# Mutational series of a nanobody against a viral A-type inclusion protein

The target is a viral A-type inclusion protein from Bacteroidota.

Target sequence: MTKGLRTSLLILMLTLFVSVSHSQESGEEPNKMISVMASHDEVMNDMPKLSKLINKLTTRANASYKKEKYELAIKNLKAANQSMVSWMENFSERFDADEMMKGKQLTEEKKKWLLEEEKKIALLKEEIDLSISQAERILNN

Starting nanobody, numbered sequentially rather than by an antibody scheme: QLQLVESGGGLVQAGGSMRLSCAASRNVDSYLVGWHRQAPGKQRELVAKILRGMTHYADSVKGRFTISRDNTKNTVYLQMNSLKVEDTAVYYCAAYVLDDTYDYWGQGTQVTVSS

Predicted structure:
Amino acid sequence: MTKGLRTSLLILMLTLFVSVSHSQESGEEPNKMISVMASHDEVMNDMPKLSKLINKLTTRANASYKKEKYELAIKNLKAANQSMVSWMENFSERFDADEMMKGKQLTEEKKKWLLEEEKKIALLKEEIDLSISQAERILNN
Amino acid sequence: QLQLVESGGGLVQAGGSMRLSCAASRNVDSYLVGWHRQAPGKQRELVAKILRGMTHYADSVKGRFTISRDNTKNTVYLQMNSLKVEDTAVYYCAAYVLDDTYDYWGQGTQVTVSS
């Protein structure tokens, strides 16, 4: 192994490190829409579970002295479902199908909107997860 | 726009109890509110969170800590029982609006648990 090769590798690694850092910060928009749509799909996959939990809790509420506890969990599951419907309606007002599904380039304004929607979908997932977790604890007790 | 002020930290013996308060400048019923902590040399970690009475706890604090809310005082509490030296950290209150992109954080309050 020559001395020049070792020196060149060290310098190259330093320049690559800096370049990779800048690329990660600047190259988010195509990956971000894909990520947001994946989060949307994950949320949609929870919809049948919300409905099943609401039905089970409703049956338990009608038959139990613990009625108030079941009714609160039902209220929270329904609120989570409504939050998802509202998010989809707002998201569809902001982005068209080509932007969502086919990689159409976003304007700078819509890149800012996408950052907002990424945070909103993350918080929606938290609401859904909390409502499911509460319902499951109540049903398993 | 939303201001959060933590209070109630201090020095406590292991096995003792302490209650932290997070006073909000306005109603936070529609917010996901969480307590986080950061011990020296460690990353900030979630301790507990509350949304409309729905709660979640980190495994390390389940059964010892209770998060609650008093809407008449715009305050979220963290009741900490059976404190351990490992609970020593700066505790931060955070709030997230489901329809907003801003995160709101308090300045933190130190909790020190002595053996």
């Amino acid at each position: 192994m020559t001395k020049g090769l070792r020196t060149s590798l060290l310098i190259l690694m330093l320049t690559l490190f800096v370049s990779v850092s800048h690329s990660q910060e600047s190259g988010e928009e195509p990956n971000k829409m894909i990520s947001v749509m994946a989060s949307h799909d994950e949320v949609m996959n929870d919809m049948p579970k919300l409905s099943k939990l609401i039905n089970k809790l409703t049956t338990r509420a009608n038959a139990s002295y613990k009625k108030e506890k079941y009714e609160l969990a039902i209220k929270n599951l329904k609120a989570a479902n409504q939050s998802m419907v509202s998010w989809m309606e707002n998201f569809s007002e902001r982005f068209d199908a080509d932007e969502m599904m086919k990689g159409k380039q976003l304007t700078e304004e819509k890149k800012k909107w996408l950052l907002e929607e990424e945070k909103k979908i993350a918080l929606l997932k938290e609401e859904i997860d909390l409502s499911i977790s509460q319902a499951e604890r109540i049903l398993n007790n | 726009q939303l201001q959060l002020v933590e209070s109630g930290g201090g020095l406590v013996q292991a096995g003792g109890s302490m209650r932290l308060s997070c006073a909000a400048s306005r109603n936070v019923d529609s917010y996901l509110v969480g307590w986080h902590r950061q011990a020296p040399g460690k990353q900030r970690e979630l301790v507990a969170k509350i949304l409309r009475g729905m709660t979640h706890y980190a495994d390390s604090v389940k059964g010892r800590f209770t998060i609650s809310r008093d809407n008449t005082k715009n305050t979220v509490y963290l009741q900490m029982n059976s404190l351990k030296v490992e609970d020593t950290a700066v505790y931060y209150c955070a709030a997230y609006v489901l329809d907003d992109t801003y995160d709101y954080w308090g300045q933190g309050t130190q909790v020190t648990v002595s053996s």

All structures and changes in binding are computational predictions, and none has been checked by experiment.

## Variant 1

Mutating R to Y at position 52, in CDR2, decreases predicted affinity. The arginine forms a salt bridge with target E127 and a hydrogen bond with target N76, whereas tyrosine only grazes these residues and A79. Losing both polar interactions probably explains the decline. The starting design remains the baseline.

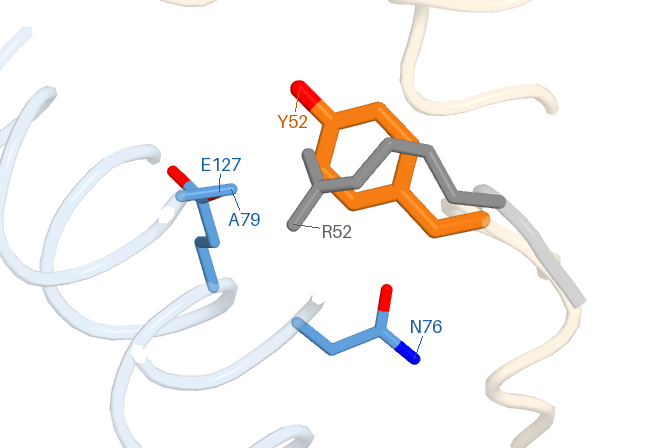
R (gray) to Y (orange) at position 52, with target N76, A79 and E127 (blue). The close-ups each come from a single predicted structure, whose polar contacts are dashed; some don't hold up in repeat predictions, and the text doesn't count them.

## Variant 2

Together, T to Y at position 55 (CDR2) and L to Y at position 98 (CDR3) are predicted to be beneficial. Y55 keeps a backbone hydrogen bond to target R137 and adds packing against it. Where L98 rested on target L123, Y98 also reaches K120 and L124, and hydrogen-bonds to E127 and the L123 backbone. The pose shifts, and neither mutation can be credited alone. Both enter the baseline.

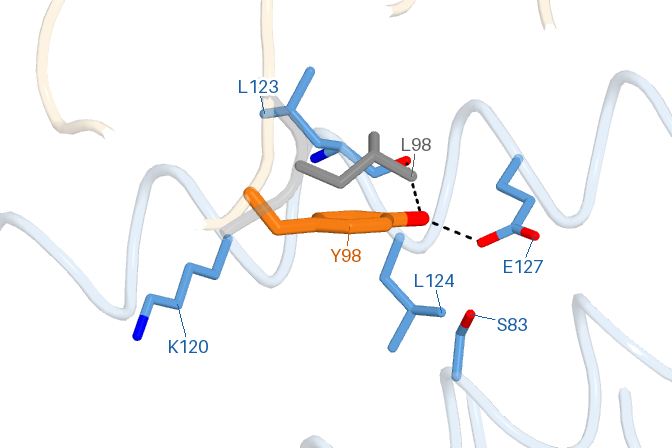
L to Y at position 98, the old binder overlaid on the new pose, with target S83, K120, L123, L124 and E127.

## Variant 3

With Y to F at position 55, predicted binding is unchanged. Phenylalanine preserves both the packing and the backbone hydrogen bond with target R137, suggesting that the hydroxyl is dispensable. The baseline keeps Y55.

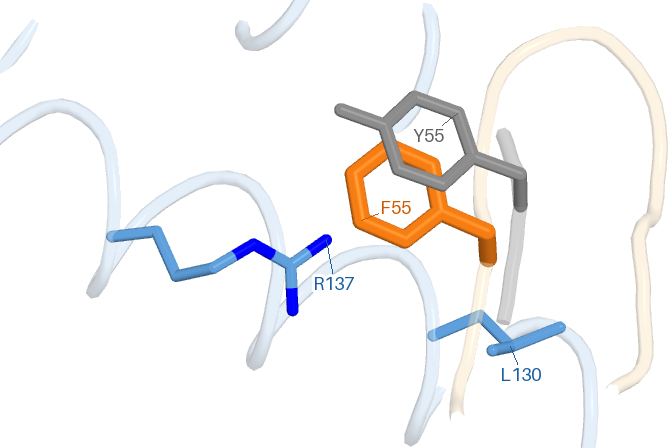
Y to F at position 55, with target L130 and R137.

## Variant 4

Y to I at position 98 is predicted to be neutral. Isoleucine gives up tyrosine's hydrogen bonds and only brushes target K120, L123 and E127. As the pose shifts, binder Y102 also loses a backbone hydrogen bond to target K119. These contacts apparently contribute little net affinity. Y98 stays.

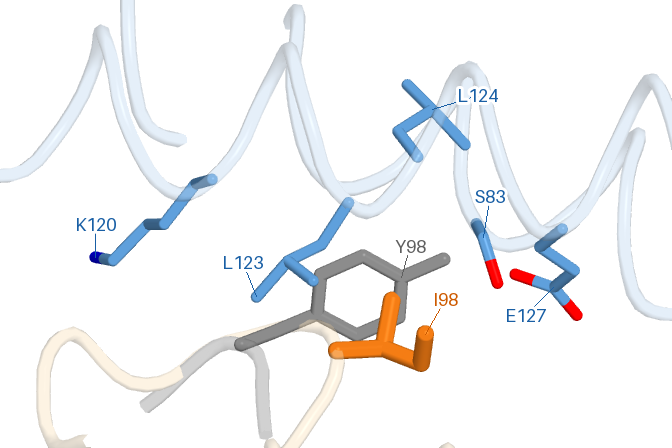
Y to I at position 98, with target S83, K120, L123, L124 and E127.

## Variant 5

Predicted binding is much weaker after Y to G at position 96, in CDR3. Tyrosine packs against target L123, but with glycine the complex cannot be modelled reliably. Removing the ring may cost both hydrophobic contact and loop support. The baseline keeps Y96.

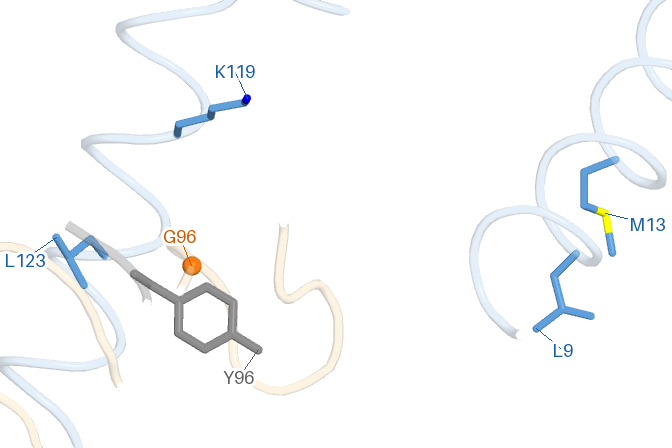
Y to G at position 96, with target L9, M13, K119 and L123.

## Variant 6

Combining M to T at position 54 (CDR2) with Y to E at position 96 sharply decreases predicted affinity. In the baseline, M54 lies against target N76, L130 and S131, and Y96 against target L123. The variant has no dependable pose. A charge beside leucine is plausibly unfavorable, but the two effects cannot be separated. Neither mutation is kept.

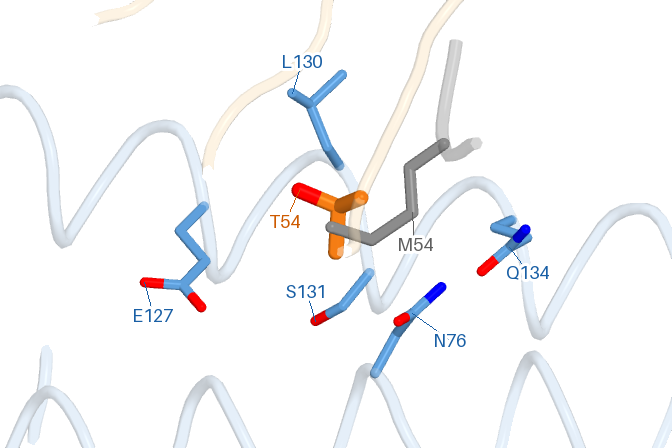
M to T at position 54, with target N76, E127, L130, S131 and Q134.

## Variant 7

Y to W at position 104, in CDR3, leaves predicted binding unchanged. Although the pose moves, neither aromatic residue makes lasting contact with the target, which fits the neutral result. Y104 is retained.

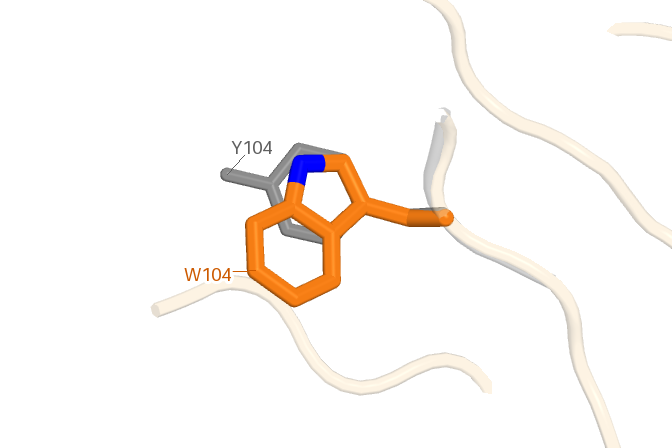
Y to W at position 104, the old binder overlaid on the new pose.

## Variant 8

Predicted affinity holds steady with D to Y at position 103, in CDR3. The salt bridge to target K119 disappears, and tyrosine finds no stable partner. In the shifted pose, binder Y102 loses its backbone hydrogen bond to K119, while binder K49 gains packing against target L130, perhaps compensating. D103 stays.

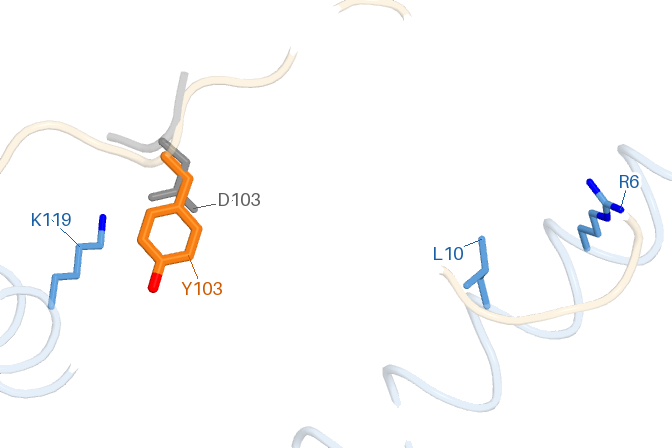
D to Y at position 103, with target R6, L10 and K119.

## Variant 9

G to S at position 53, in CDR2, increases predicted affinity. Glycine scarcely reaches target Q134. Serine packs against target L72, hydrogen-bonds to N76 and Q134, and adds a backbone hydrogen bond to Q134. The pose adjusts, and binder R52 regains its hydrogen bond to N76. A small hydroxyl side chain appears well matched to these two amides. S53 joins the baseline.

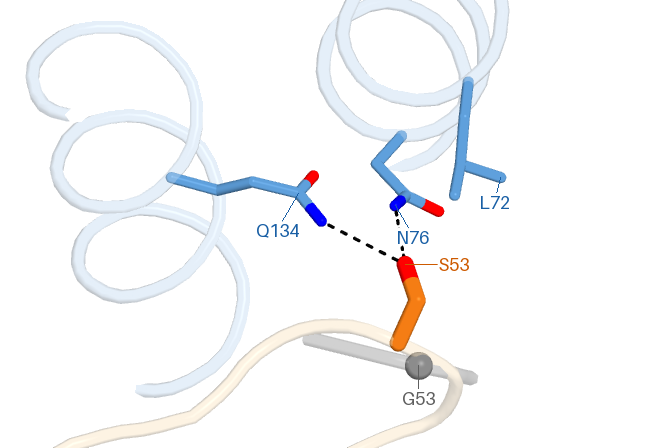
G to S at position 53, with target L72, N76 and Q134.

## Variant 10

When R to H at position 52 accompanies D to L at position 103, predicted binding is greatly reduced. R52's bonds to target N76 and E127 vanish, as does D103's contact in this baseline with target S8. Neither replacement engages the target consistently, although binder Y96 gains packing against target L123 in the altered pose. Variants 1 and 8 point to the arginine as the likelier cause. The baseline stands.

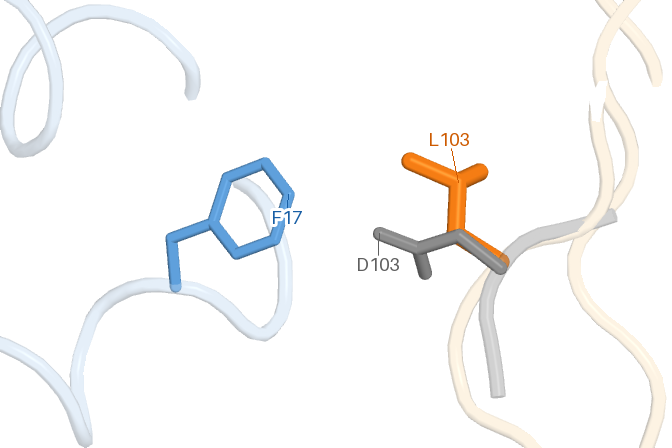
D to L at position 103, the old binder overlaid on the new pose, with target F17.

## Variant 11

K to Y at position 49, in CDR2, is predicted to be strongly deleterious. Lysine's salt bridge with target E126 becomes a hydrogen bond. The pose shifts, with Y49 packing against target L130 and binder Y96 against target L123, but these contacts seemingly cannot replace the charge pair. K49 is kept.

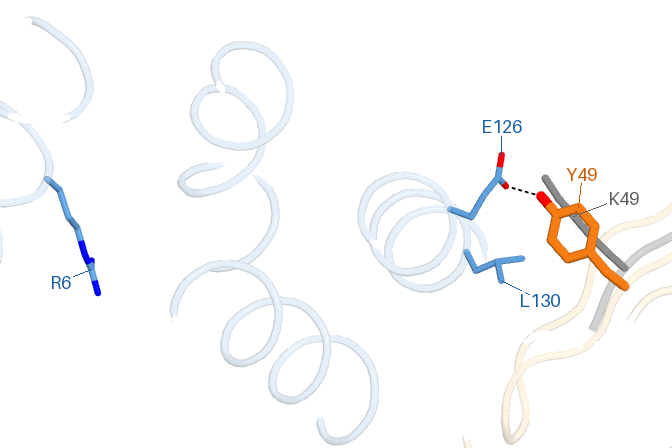
K to Y at position 49, with target R6, E126 and L130.

## Variant 12

After H to L at position 56, in CDR2, predicted binding is unchanged. Histidine skims target L130, and leucine makes similarly marginal contact with L130, S133 and R137, suggesting a peripheral position. The pose moves, and binder L32 loses its packing against target L123. H56 stays.

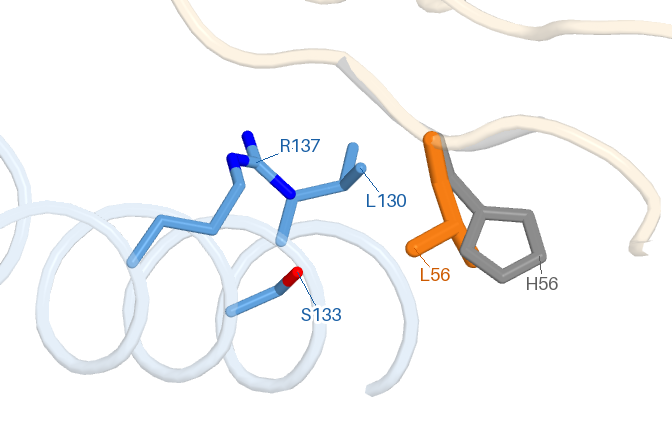
H to L at position 56, with target L130, S133 and R137.

## Variant 13

Y to A at position 98 improves predicted binding. Tyrosine packs against target K120 and L123, while alanine only lightly touches these and K119. In the shifted pose, L123 gains contact with binder Y96 and loses it with binder L32. Removing bulk may let CDR3 settle more favorably. A98 enters the baseline.

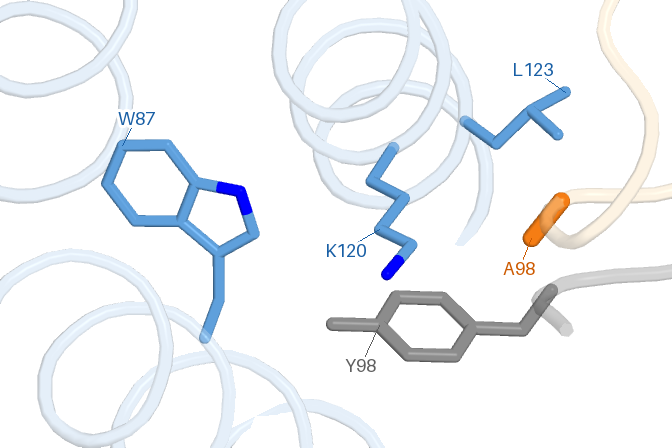
Y to A at position 98, with target W87, K120 and L123.

## Variant 14

Pairing S to A at position 53 with T to Q at position 101 (CDR3) makes predicted binding much weaker. The pose shifts, and alanine loses serine's hydrogen bonds to target N76 and Q134 and most of its contact with L72. Position 101 is only loosely near target K119 with either residue. The missing hydroxyl at 53 is the likelier cause, though it is not tested alone. Neither mutation is kept.

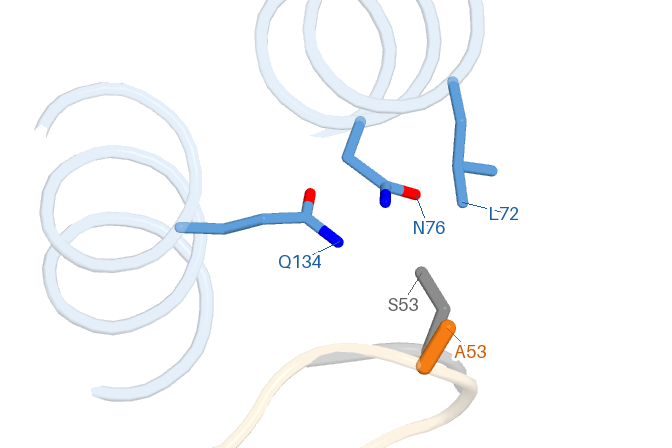
S to A at position 53, with target L72, N76 and Q134.

## Variant 15

With R to N at position 52 and Y to T at position 55, predicted affinity decreases steeply. The shorter, neutral asparagine loses the bonds to target E127 and N76, and threonine only grazes target L130 and R137. As the pose changes, binder S53 loses its hydrogen bonds to target Q134, and binder Y96 its packing against target L123. Either mutation may contribute, and the baseline stands.

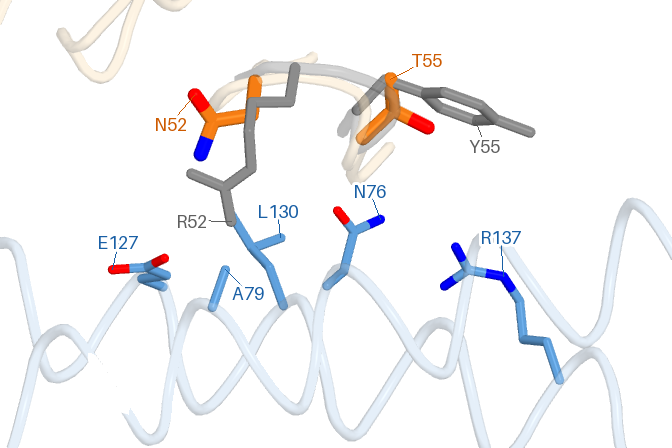
R to N at position 52 and Y to T at position 55, with target N76, A79, E127, L130 and R137.

## Variant 16

A to L at position 98 is predicted to be deleterious. Leucine packs against target L123 more fully than alanine does, but the pose shifts and binder V97 loses its backbone hydrogen bond to target K119. As in variant 13, loop placement seems to matter more here than side-chain contact. A98 is retained.

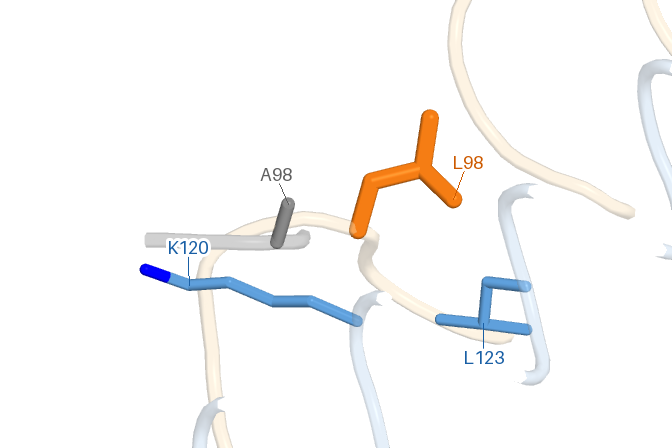
A to L at position 98, with target K120 and L123.

## Variant 17

T to G at position 101 reduces predicted binding. Threonine only brushes target E116 and K119, and glycine only K119, so local contacts explain little. Binder Y96 and A98 gain packing against target K119 and L123, respectively. However, binder R52 and S53 lose hydrogen bonds to target N76 and Q134, respectively, and binder M54 no longer rests against Q134. Added loop flexibility may be responsible. T101 stays.

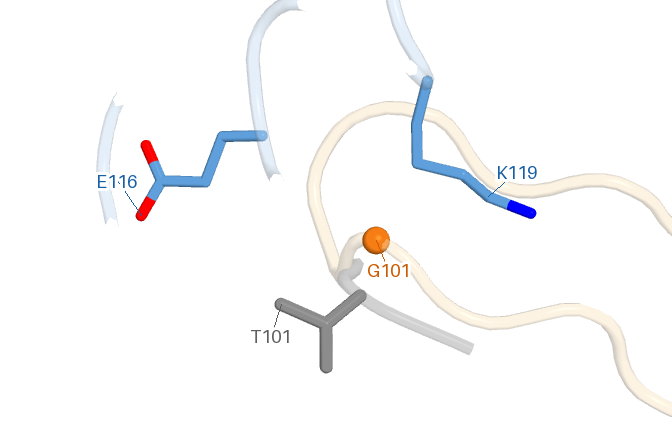
T to G at position 101, with target E116 and K119.

## Final design and interface preferences

The best design is variant 13, whose predicted binding is much stronger than the starting nanobody's and whose interface is modelled with confidence. It carries G to S at position 53, T to Y at position 55 and L to A at position 98.

Final sequence: QLQLVESGGGLVQAGGSMRLSCAASRNVDSYLVGWHRQAPGKQRELVAKILRSMYHYADSVKGRFTISRDNTKNTVYLQMNSLKVEDTAVYYCAAYVADDTYDYWGQGTQVTVSS

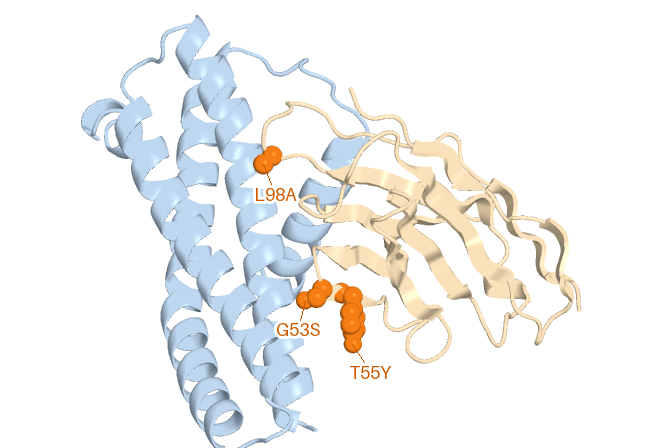
The final complex, with the target pale blue, the binder pale orange and side chains that differ from the start as orange spheres.

In CDR2, the predictions favor positive charges at binder K49 and R52, paired with target E126 and E127, and a small hydrogen-bonding serine at 53 facing target N76 and Q134. An aromatic residue at 55, either tyrosine or phenylalanine, suits target R137. Binder L51 and M54 pack around target L130, although their individual contributions are untested.

In CDR3, the predictions favor tyrosine at 96 against target F17 and L123, a small alanine at 98, and threonine over glycine at 101. Target K119 is held by backbone hydrogen bonds from binder V97, D100 and Y102, and by a salt bridge from binder D103 that appears dispensable. Positions 56 and 104 tolerate the replacements tried.

The predictions disfavor removing either CDR2 positive charge, placing glycine at 96 or 101, adding bulk at 98 and, probably, losing the hydroxyl at 53.